How do you grip a protein surface where greasy helical side chains sit among polar amides, next to loops that offer charges and exposed backbone? That is the problem at this site on an ArsR-family helix-turn-helix transcriptional regulator from Geobacteraceae.

The target sequence, possibly a single domain of the protein: MEKIAVVFQSLDDVTRLRILALLLKESELCVCDLVAVLQLPQSTVSRHLSLLKNSGWLTDRRHGLWIYYSINRSLAPVQQFLVPVLVNFVSSSQTAKDDLDRLENLSRGNCCA

The starting binder, a nanobody: QVQLVESGGGLVQAGGSLRLSCAASGNISSIALMGWYRQTPGSQRELVATILLLRGEFAGNTNYVDSVKGRFTISGDNAKNTVYLQMSSLKPEDTAVYYCNLLEPGSNGLFLEFYWGQGTQVTVSS

Structure prediction before any mutation:
């Protein structure tokens, strides 16, 4: 029960929902890209990424000076069932569409090389 | 509209193996959850295994019920829109009708869509 509560608590924030919508679309993103897309301070974005990692949604890897995040390949069953829900209701929102448009415009620039 | 067709069931002796297939006809979303369930008469359907499709790929995001871990493997073939359940070390307790399920986002972004196959019988004799 406690692990399920942690999963749902991880989803009760607009910024974390925006991050998940982006990473459900892209295989991985670095903190720098997320900061630019979300238009939020790096410390805020990093805190939310840590919360999503600790709840089992994300994994990270280091490449050089940068940390890259992706959807965890070992999601719990409750998280697997939530993925279509998040895509259907969150990724279809205007906020998520705007975020994705900003990301696509940034993918030509390389802020985490 | 998606239609799911299961195949590969049959009669097998305990310790044997079977491979179930679930072919999805029609266009499925690039993000979807597919899985296998099983049911014996008088019981509720039980989840057996799941596999997540992300960005058009069945890439390693699987889960299993404890009673089949190490014996069953779920996998997918993107080119055929097909999910498989490889069953080994079969036990009489695995005897059931096996159903394929697909859960995906709706095309209009307002409703989830889910589909069930017709089921395929697996019988494991002792």
């Amino acid at each position: 029960m406690e692990k399920i509560a942690v999963v749902f608590q991880s989803l009760d924030d607009v910024t974390r929902l925006r991050i998940l919508a982006l990473l459900l679309k892209e295989s991985e993103l670095c903190v720098c890209d997320l900061v630019a897309v979300l238009q939020l301070p790096q410390s805020t974005v990093s805190r939310h990424l840590s919360l999503l990692k600790n709840s089992g949604w994300l994994t990270d890897r280091r490449h050089g000076l940068w940390i890259y995040y992706s959807i965890n390949r070992s999601l719990a069953p409750v998280q697997q069932f939530l993925v279509p829900v998040l895509v259907n209701f969150v990724s279809s929102s205007q906020t998520a569409k705007d975020d994705l448009d900003r990301l696509e415009n940034l993918s030509r620039g390389n802020c985490c090389a | 509209q998606v239609q799911l067709v299961e195949s590969g069931g049959g009669l097998v002796q305990a310790g044997g193996s079977l491979r179930l297939s679930c072919a999805a006809s029609g266009n499925i979303s690039s993000i979807a959850l597919m899985g296998w369930y099983r049911q014996t008469p008088g019981s509720q359907r039980e989840l057996v295994a799941t596999i997540l499709l992300l960005r058009g790929e069945f890439a390693g995001n699987t889960n299993y019920v404890d009673s089949v871990k190490g014996r069953f493997t779920i996998s997918g073939d993107n080119a055929k829109n097909t999910v498989y359940l490889q069953m080994s070390s079969l036990k009489p307790e695995d005897t059931a009708v096996y159903y394929c399920n697909l859960l995906e986002p709706g095309s209009n972004g307002l409703f989830l869509e889910f589909y069930w196959g017709q089921g395929t019988q697996v019988t494991v004799s002792s």

Every structure here is predicted, and every verdict on binding is computed from those structures rather than measured. Numbering runs sequentially along each chain, without an antibody numbering scheme.

At the start, the nanobody's CDR1 and CDR3 lie against the target's helices, CDR2 reaches toward its loops, and several framework residues join in. Each round makes one mutation in the incumbent, meaning the best design so far, and only improvements are carried forward.

Round 1 changes leucine 33 to alanine in CDR1, and the result is a large predicted loss. Leu33 rests against the target's Gln80 and Phe81, whereas with alanine the model cannot place the binder reliably. A methyl group is probably too small to fill that space.

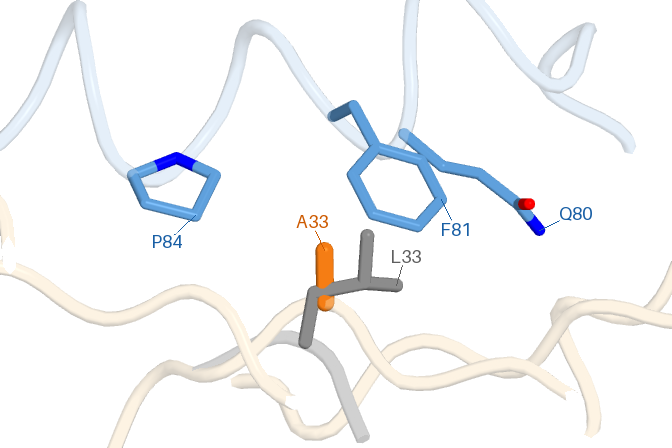
Leucine 33 to alanine beside target Gln80, Phe81 and Pro84, with the old side chain gray, the new one orange and target residues blue. These views use one predicted model apiece and draw its polar contacts as dashes; the text goes by what most predictions agree on, which may be fewer bonds.

Round 2, leucine 110 to isoleucine in CDR3, leaves the modelled interaction essentially unchanged. Either isomer only grazes the target's Asn88 and Phe89, so there seems to be little for a change of branching to affect. Leucine stays.

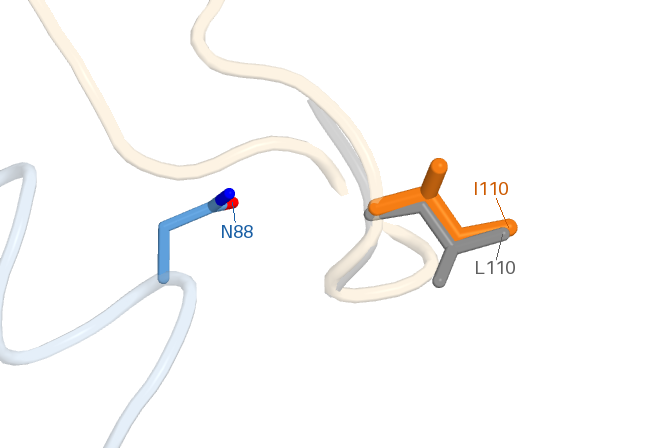
Leucine 110 to isoleucine, shown with target Asn88.

In round 3, leucine 52 to serine in CDR2 makes the design far less likely to bind, by the model. Leucine lies against the target's Val83, and the serine variant has no dependable predicted arrangement. A small hydroxyl side chain is presumably a poor partner for that hydrocarbon surface.

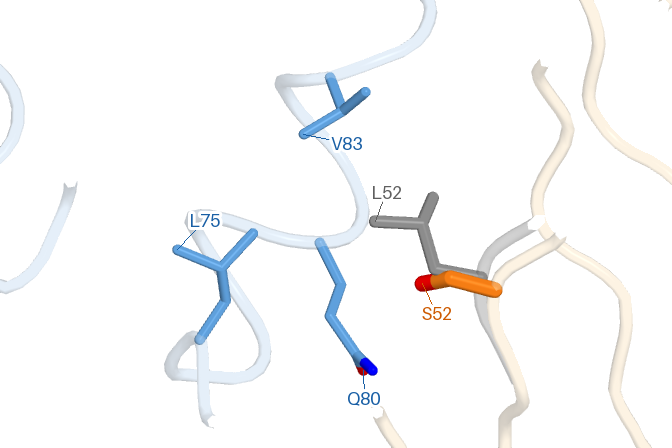
Leucine 52 to serine near target Leu75, Gln80 and Val83.

Round 4 takes leucine 103 to phenylalanine in CDR3 and outperforms the incumbent in silico. Leucine meets only the target's Pro84, while the ring keeps that contact and reaches Phe81 too. Aromatic rings sit well against proline and against one another, which plausibly explains the gain. Phe103 is carried forward.

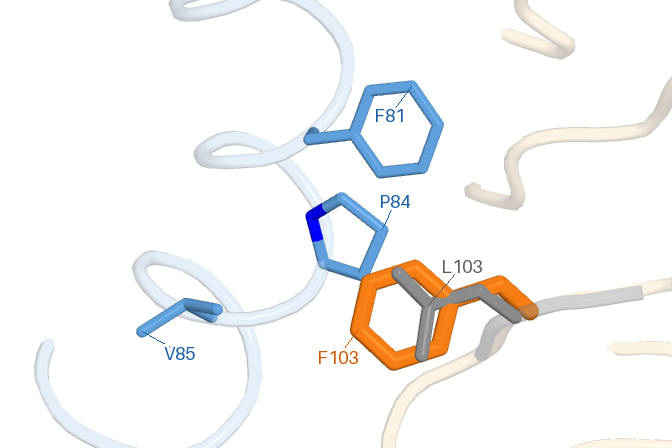
Leucine 103 to phenylalanine with target Phe81, Pro84 and Val85.

Round 5, glycine 109 to phenylalanine in CDR3, is a predicted draw. The backbone hydrogen bond to the target's Asn88 survives, and the ring adds packing against Asn88 and Ser92. Meanwhile, binder Leu54 loses touch with target Ile71, so the effects may cancel. Glycine remains.

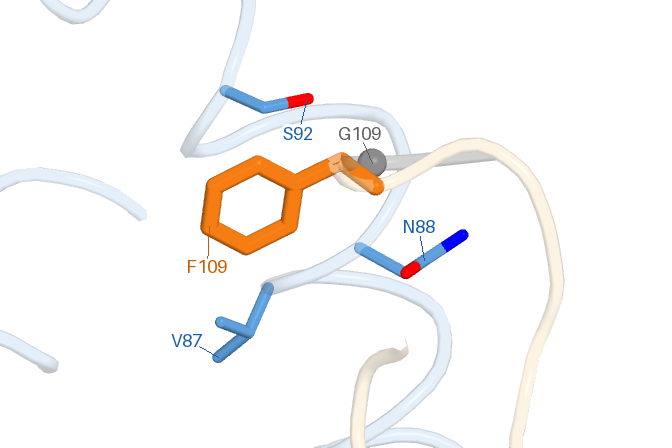
Glycine 109 to phenylalanine alongside target Val87, Asn88 and Ser92.

With alanine 59 to aspartate in round 6, the modelled interaction gets stronger. In the incumbent, this CDR2 alanine only brushes the target's Arg73, but aspartate settles against it and makes a backbone hydrogen bond. A negative charge beside arginine is the likely benefit, evidently outweighing a lost hydrogen bond from binder Gly109 to target Asn88. Asp59 joins the incumbent.

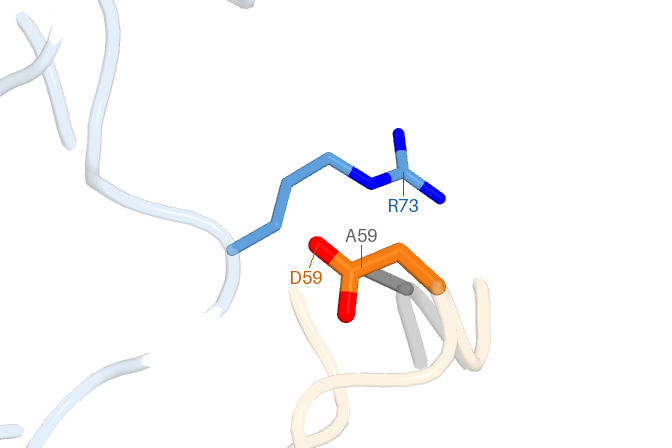
Alanine 59 to aspartate next to target Arg73.

Round 7 changes arginine 55 to glycine in CDR2, and the variant underperforms in silico. Arginine hydrogen-bonds to the backbone of the target's Leu23 and Leu24 and stretches along Lys25, Glu26 and Ser27. Glycine holds no lasting contact, which suggests that the long side chain and its hydrogen-bond donors are useful here.

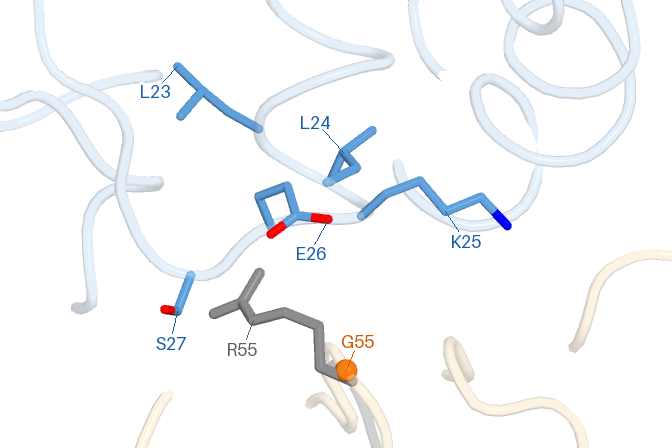
Arginine 55 to glycine with the target stretch from Leu23 to Ser27.

Round 8 repeats leucine 33 to alanine on the current incumbent, and the predicted loss is again large. Packing against the target's Gln80 and Phe81 gives way to an uncertain placement of the binder. Apparently Phe103 and Asp59 cannot compensate for losing this leucine.

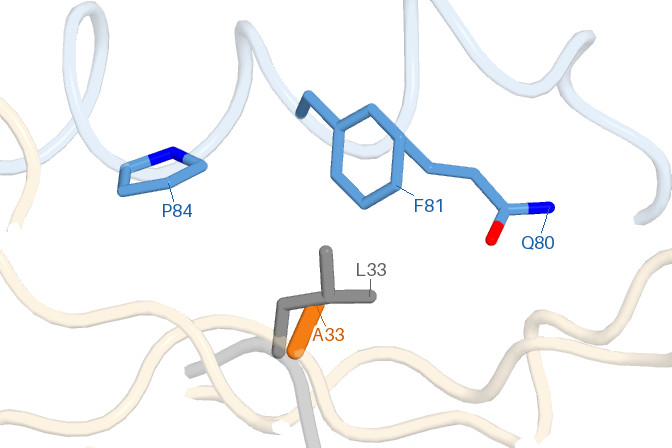
Leucine 33 to alanine, drawn with target Gln80, Phe81 and Pro84.

In round 9, aspartate 59 to lysine makes the modelled interaction much weaker. Lysine keeps both the backbone hydrogen bond and the packing with the target's Arg73, but puts a positive charge close to it. Since aspartate beats alanine and lysine falls far below aspartate, electrostatics is the most natural explanation.

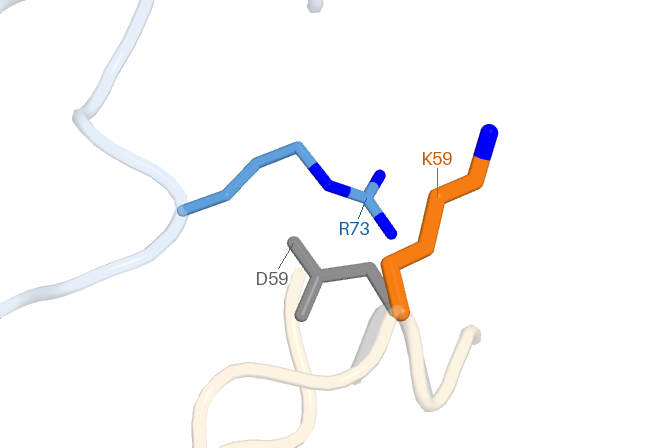
Aspartate 59 to lysine beside target Arg73.

Round 10 reverts phenylalanine 103 to leucine, giving a predicted loss. Contact with the target's Pro84 remains, but Phe81 is out of reach. Binder Asp59 and Asn61 also lose hydrogen bonds to target Arg73 and Gln80, respectively, and binder Leu112 leaves target Phe89. The ring may therefore help seat the wider interface, and it stays.

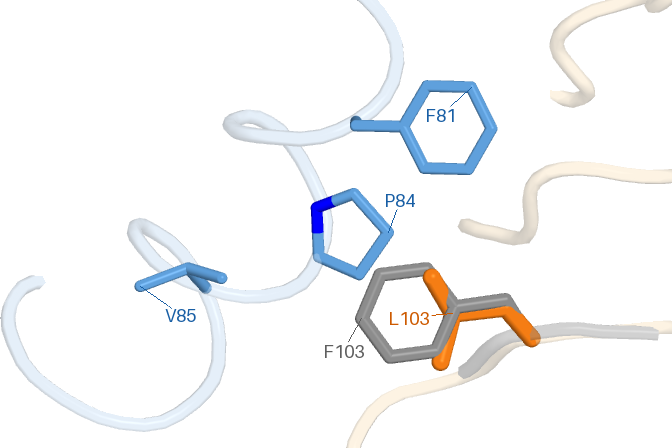
Phenylalanine 103 to leucine near target Phe81, Pro84 and Val85.

Round 11, leucine 112 to threonine in CDR3, leaves the design about as likely to bind, by the model. Leucine covers the target's Pro84, Val85, Asn88 and Phe89, while threonine retains only Val85 and Asn88. Some of that packing appears dispensable, though with no improvement the incumbent keeps leucine.

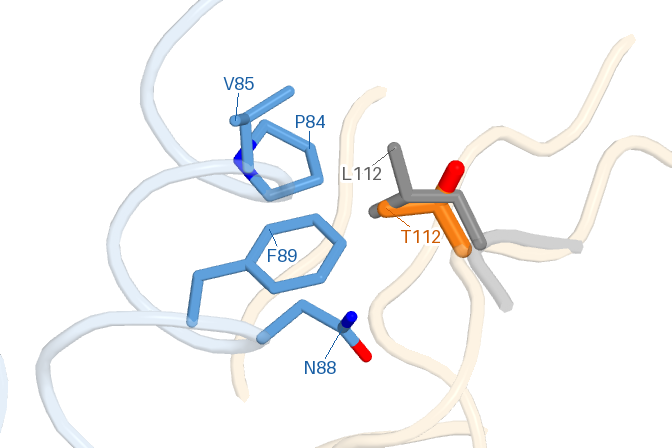
Leucine 112 to threonine with target Pro84, Val85, Asn88 and Phe89.

Glycine 106 to leucine, in round 12, underperforms the incumbent in silico. This CDR3 glycine hydrogen-bonds through its backbone to the target's Asn88, which leucine merely skims. Binder Leu112 also loses contact with target Phe89. Glycine may permit a loop shape or close approach that a bulky side chain disturbs.

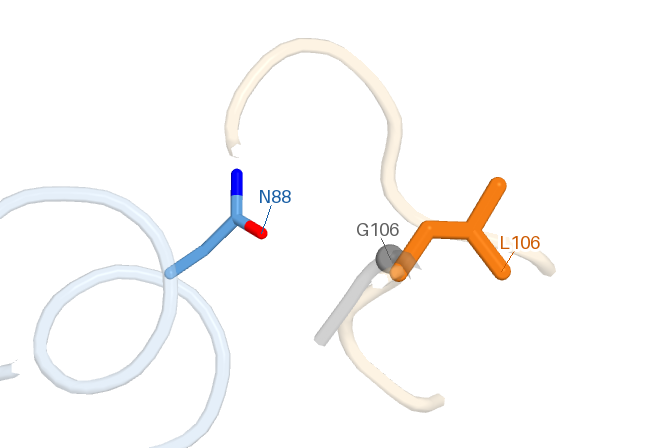
Glycine 106 to leucine next to target Asn88.

Round 13 takes leucine 33 to isoleucine, and the modelled interaction weakens. Isoleucine still meets the target's Gln80 and Phe81 and even adds Pro84, but binder Asn63 stops packing against Gln80. Branching closer to the backbone may disturb the local fit, so an added contact need not mean a better design.

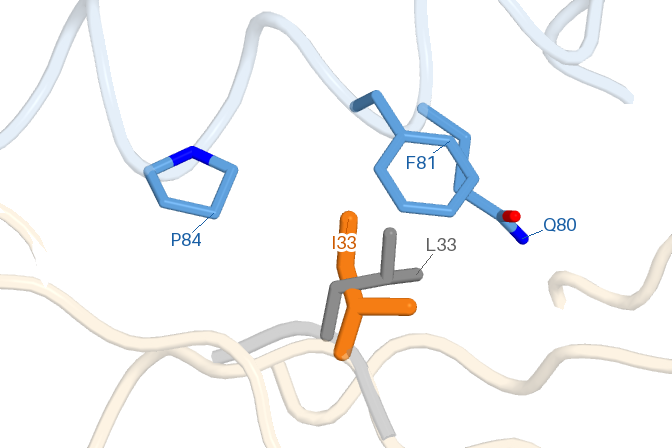
Leucine 33 to isoleucine alongside target Gln80, Phe81 and Pro84.

Round 14, glutamate 104 to glutamine in CDR3, brings a predicted gain. Both residues make only glancing contact with the target's Pro84, so the contacts do not explain it. Removing the negative charge could help the loop or the surrounding electrostatics, but that is conjecture. Gln104 is carried forward.

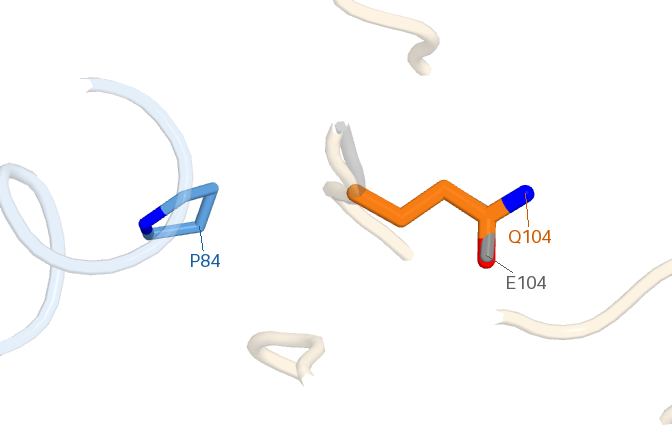
Glutamate 104 to glutamine, shown with target Pro84.

In round 15, leucine 33 to histidine leaves the design much less likely to bind, by the model. Histidine keeps the target's Gln80 and Phe81 and adds Pro84, while contacts shift elsewhere. Binder Asn61 gains hydrogen bonds to the backbone of target Ser74 and Leu75, and binder Arg55 trades its hydrogen bond to target Leu24 for packing. Binder Ile31 and Thr50 lose their packing against target Leu24 and Phe81, respectively. A flat, polar ring seems to fit badly enough that the new bonds cannot make up for it.

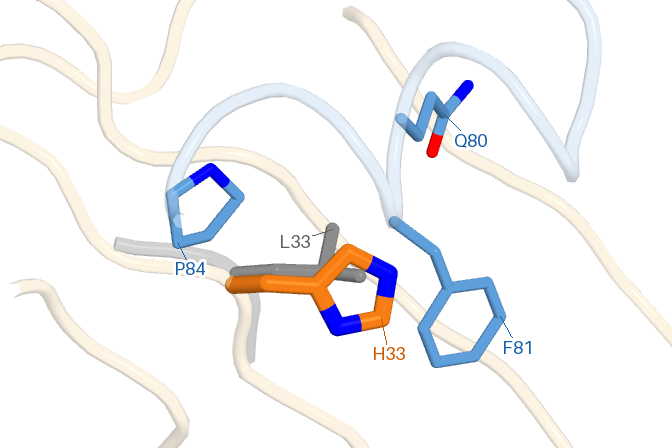
Leucine 33 to histidine near target Gln80, Phe81 and Pro84.

Round 16 changes leucine 112 to tryptophan, at a heavy predicted loss. Where leucine spans the target's Pro84, Val85, Asn88 and Phe89, tryptophan yields no trustworthy model of the complex. Given that threonine is tolerated, excess bulk is the likeliest cause.

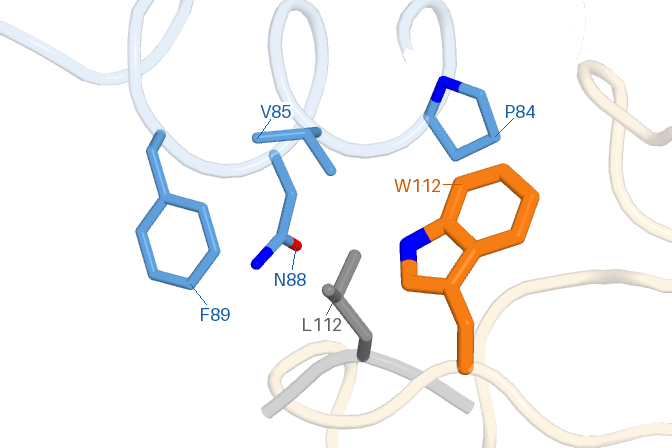
Leucine 112 to tryptophan beside target Pro84, Val85, Asn88 and Phe89.

With leucine 52 to proline in round 17, the modelled interaction gets far weaker. Leucine's contact with the target's Val83 is replaced by a complex the model cannot settle on. Proline has less reach and also constrains the backbone, and either could be responsible.

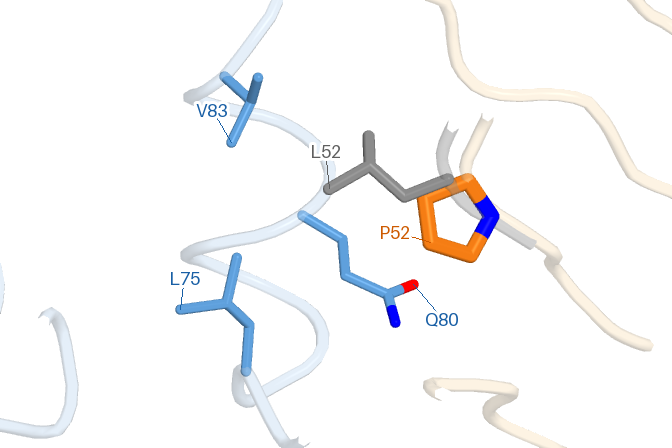
Leucine 52 to proline with target Leu75, Gln80 and Val83.

Round 18, leucine 52 to valine, underperforms in silico. Valine touches the target's Gln80 instead of Val83, and binder Asn61 gains a hydrogen bond to the backbone of target Leu75. The setback is milder than with serine or proline, suggesting that a branched hydrocarbon helps but needs leucine's length to reach Val83.

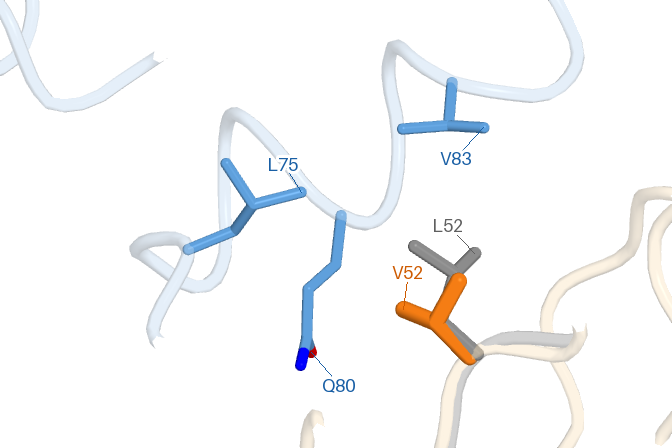
Leucine 52 to valine alongside target Leu75, Gln80 and Val83.

The best design overall is the incumbent from round 14, carrying alanine 59 to aspartate, leucine 103 to phenylalanine and glutamate 104 to glutamine. It far outperforms the starting nanobody in silico, and its interface is predicted with confidence.

Its sequence: QVQLVESGGGLVQAGGSLRLSCAASGNISSIALMGWYRQTPGSQRELVATILLLRGEFDGNTNYVDSVKGRFTISGDNAKNTVYLQMSSLKPEDTAVYYCNLFQPGSNGLFLEFYWGQGTQVTVSS

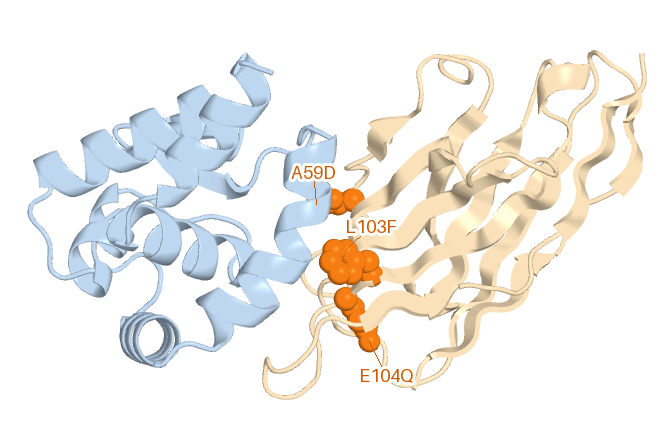
The whole final complex, with the target pale blue, the binder pale orange and the side chains that differ from the start as orange spheres.

For this target, the predictions favor a closely fitted hydrophobic center on the helix bearing Phe81, Val83 and Pro84. On the binder, that means leucine at 33, leucine at 52 and phenylalanine at 103. Around that center, they favor aspartate at 59, which forms a salt bridge with target Arg73 in the final model, arginine at 55 to reach the backbone of target Leu23 and Leu24, and glycine at 106 for its backbone bond to target Asn88. Glutamine is preferred over glutamate at 104, for unclear reasons. Binder Thr50, Asn61 and Asn63 all hydrogen-bond to target Gln80, although no mutation tests their importance.

The things to avoid, by the same predictions, are shortening or reshaping the binder's leucines at 33 and 52, making either polar, placing a positive charge at 59, stripping the side chain from 55, and adding bulk at 106 or 112. Phenylalanine at 109, isoleucine at 110 and threonine at 112 are tolerated, but offer no predicted gain.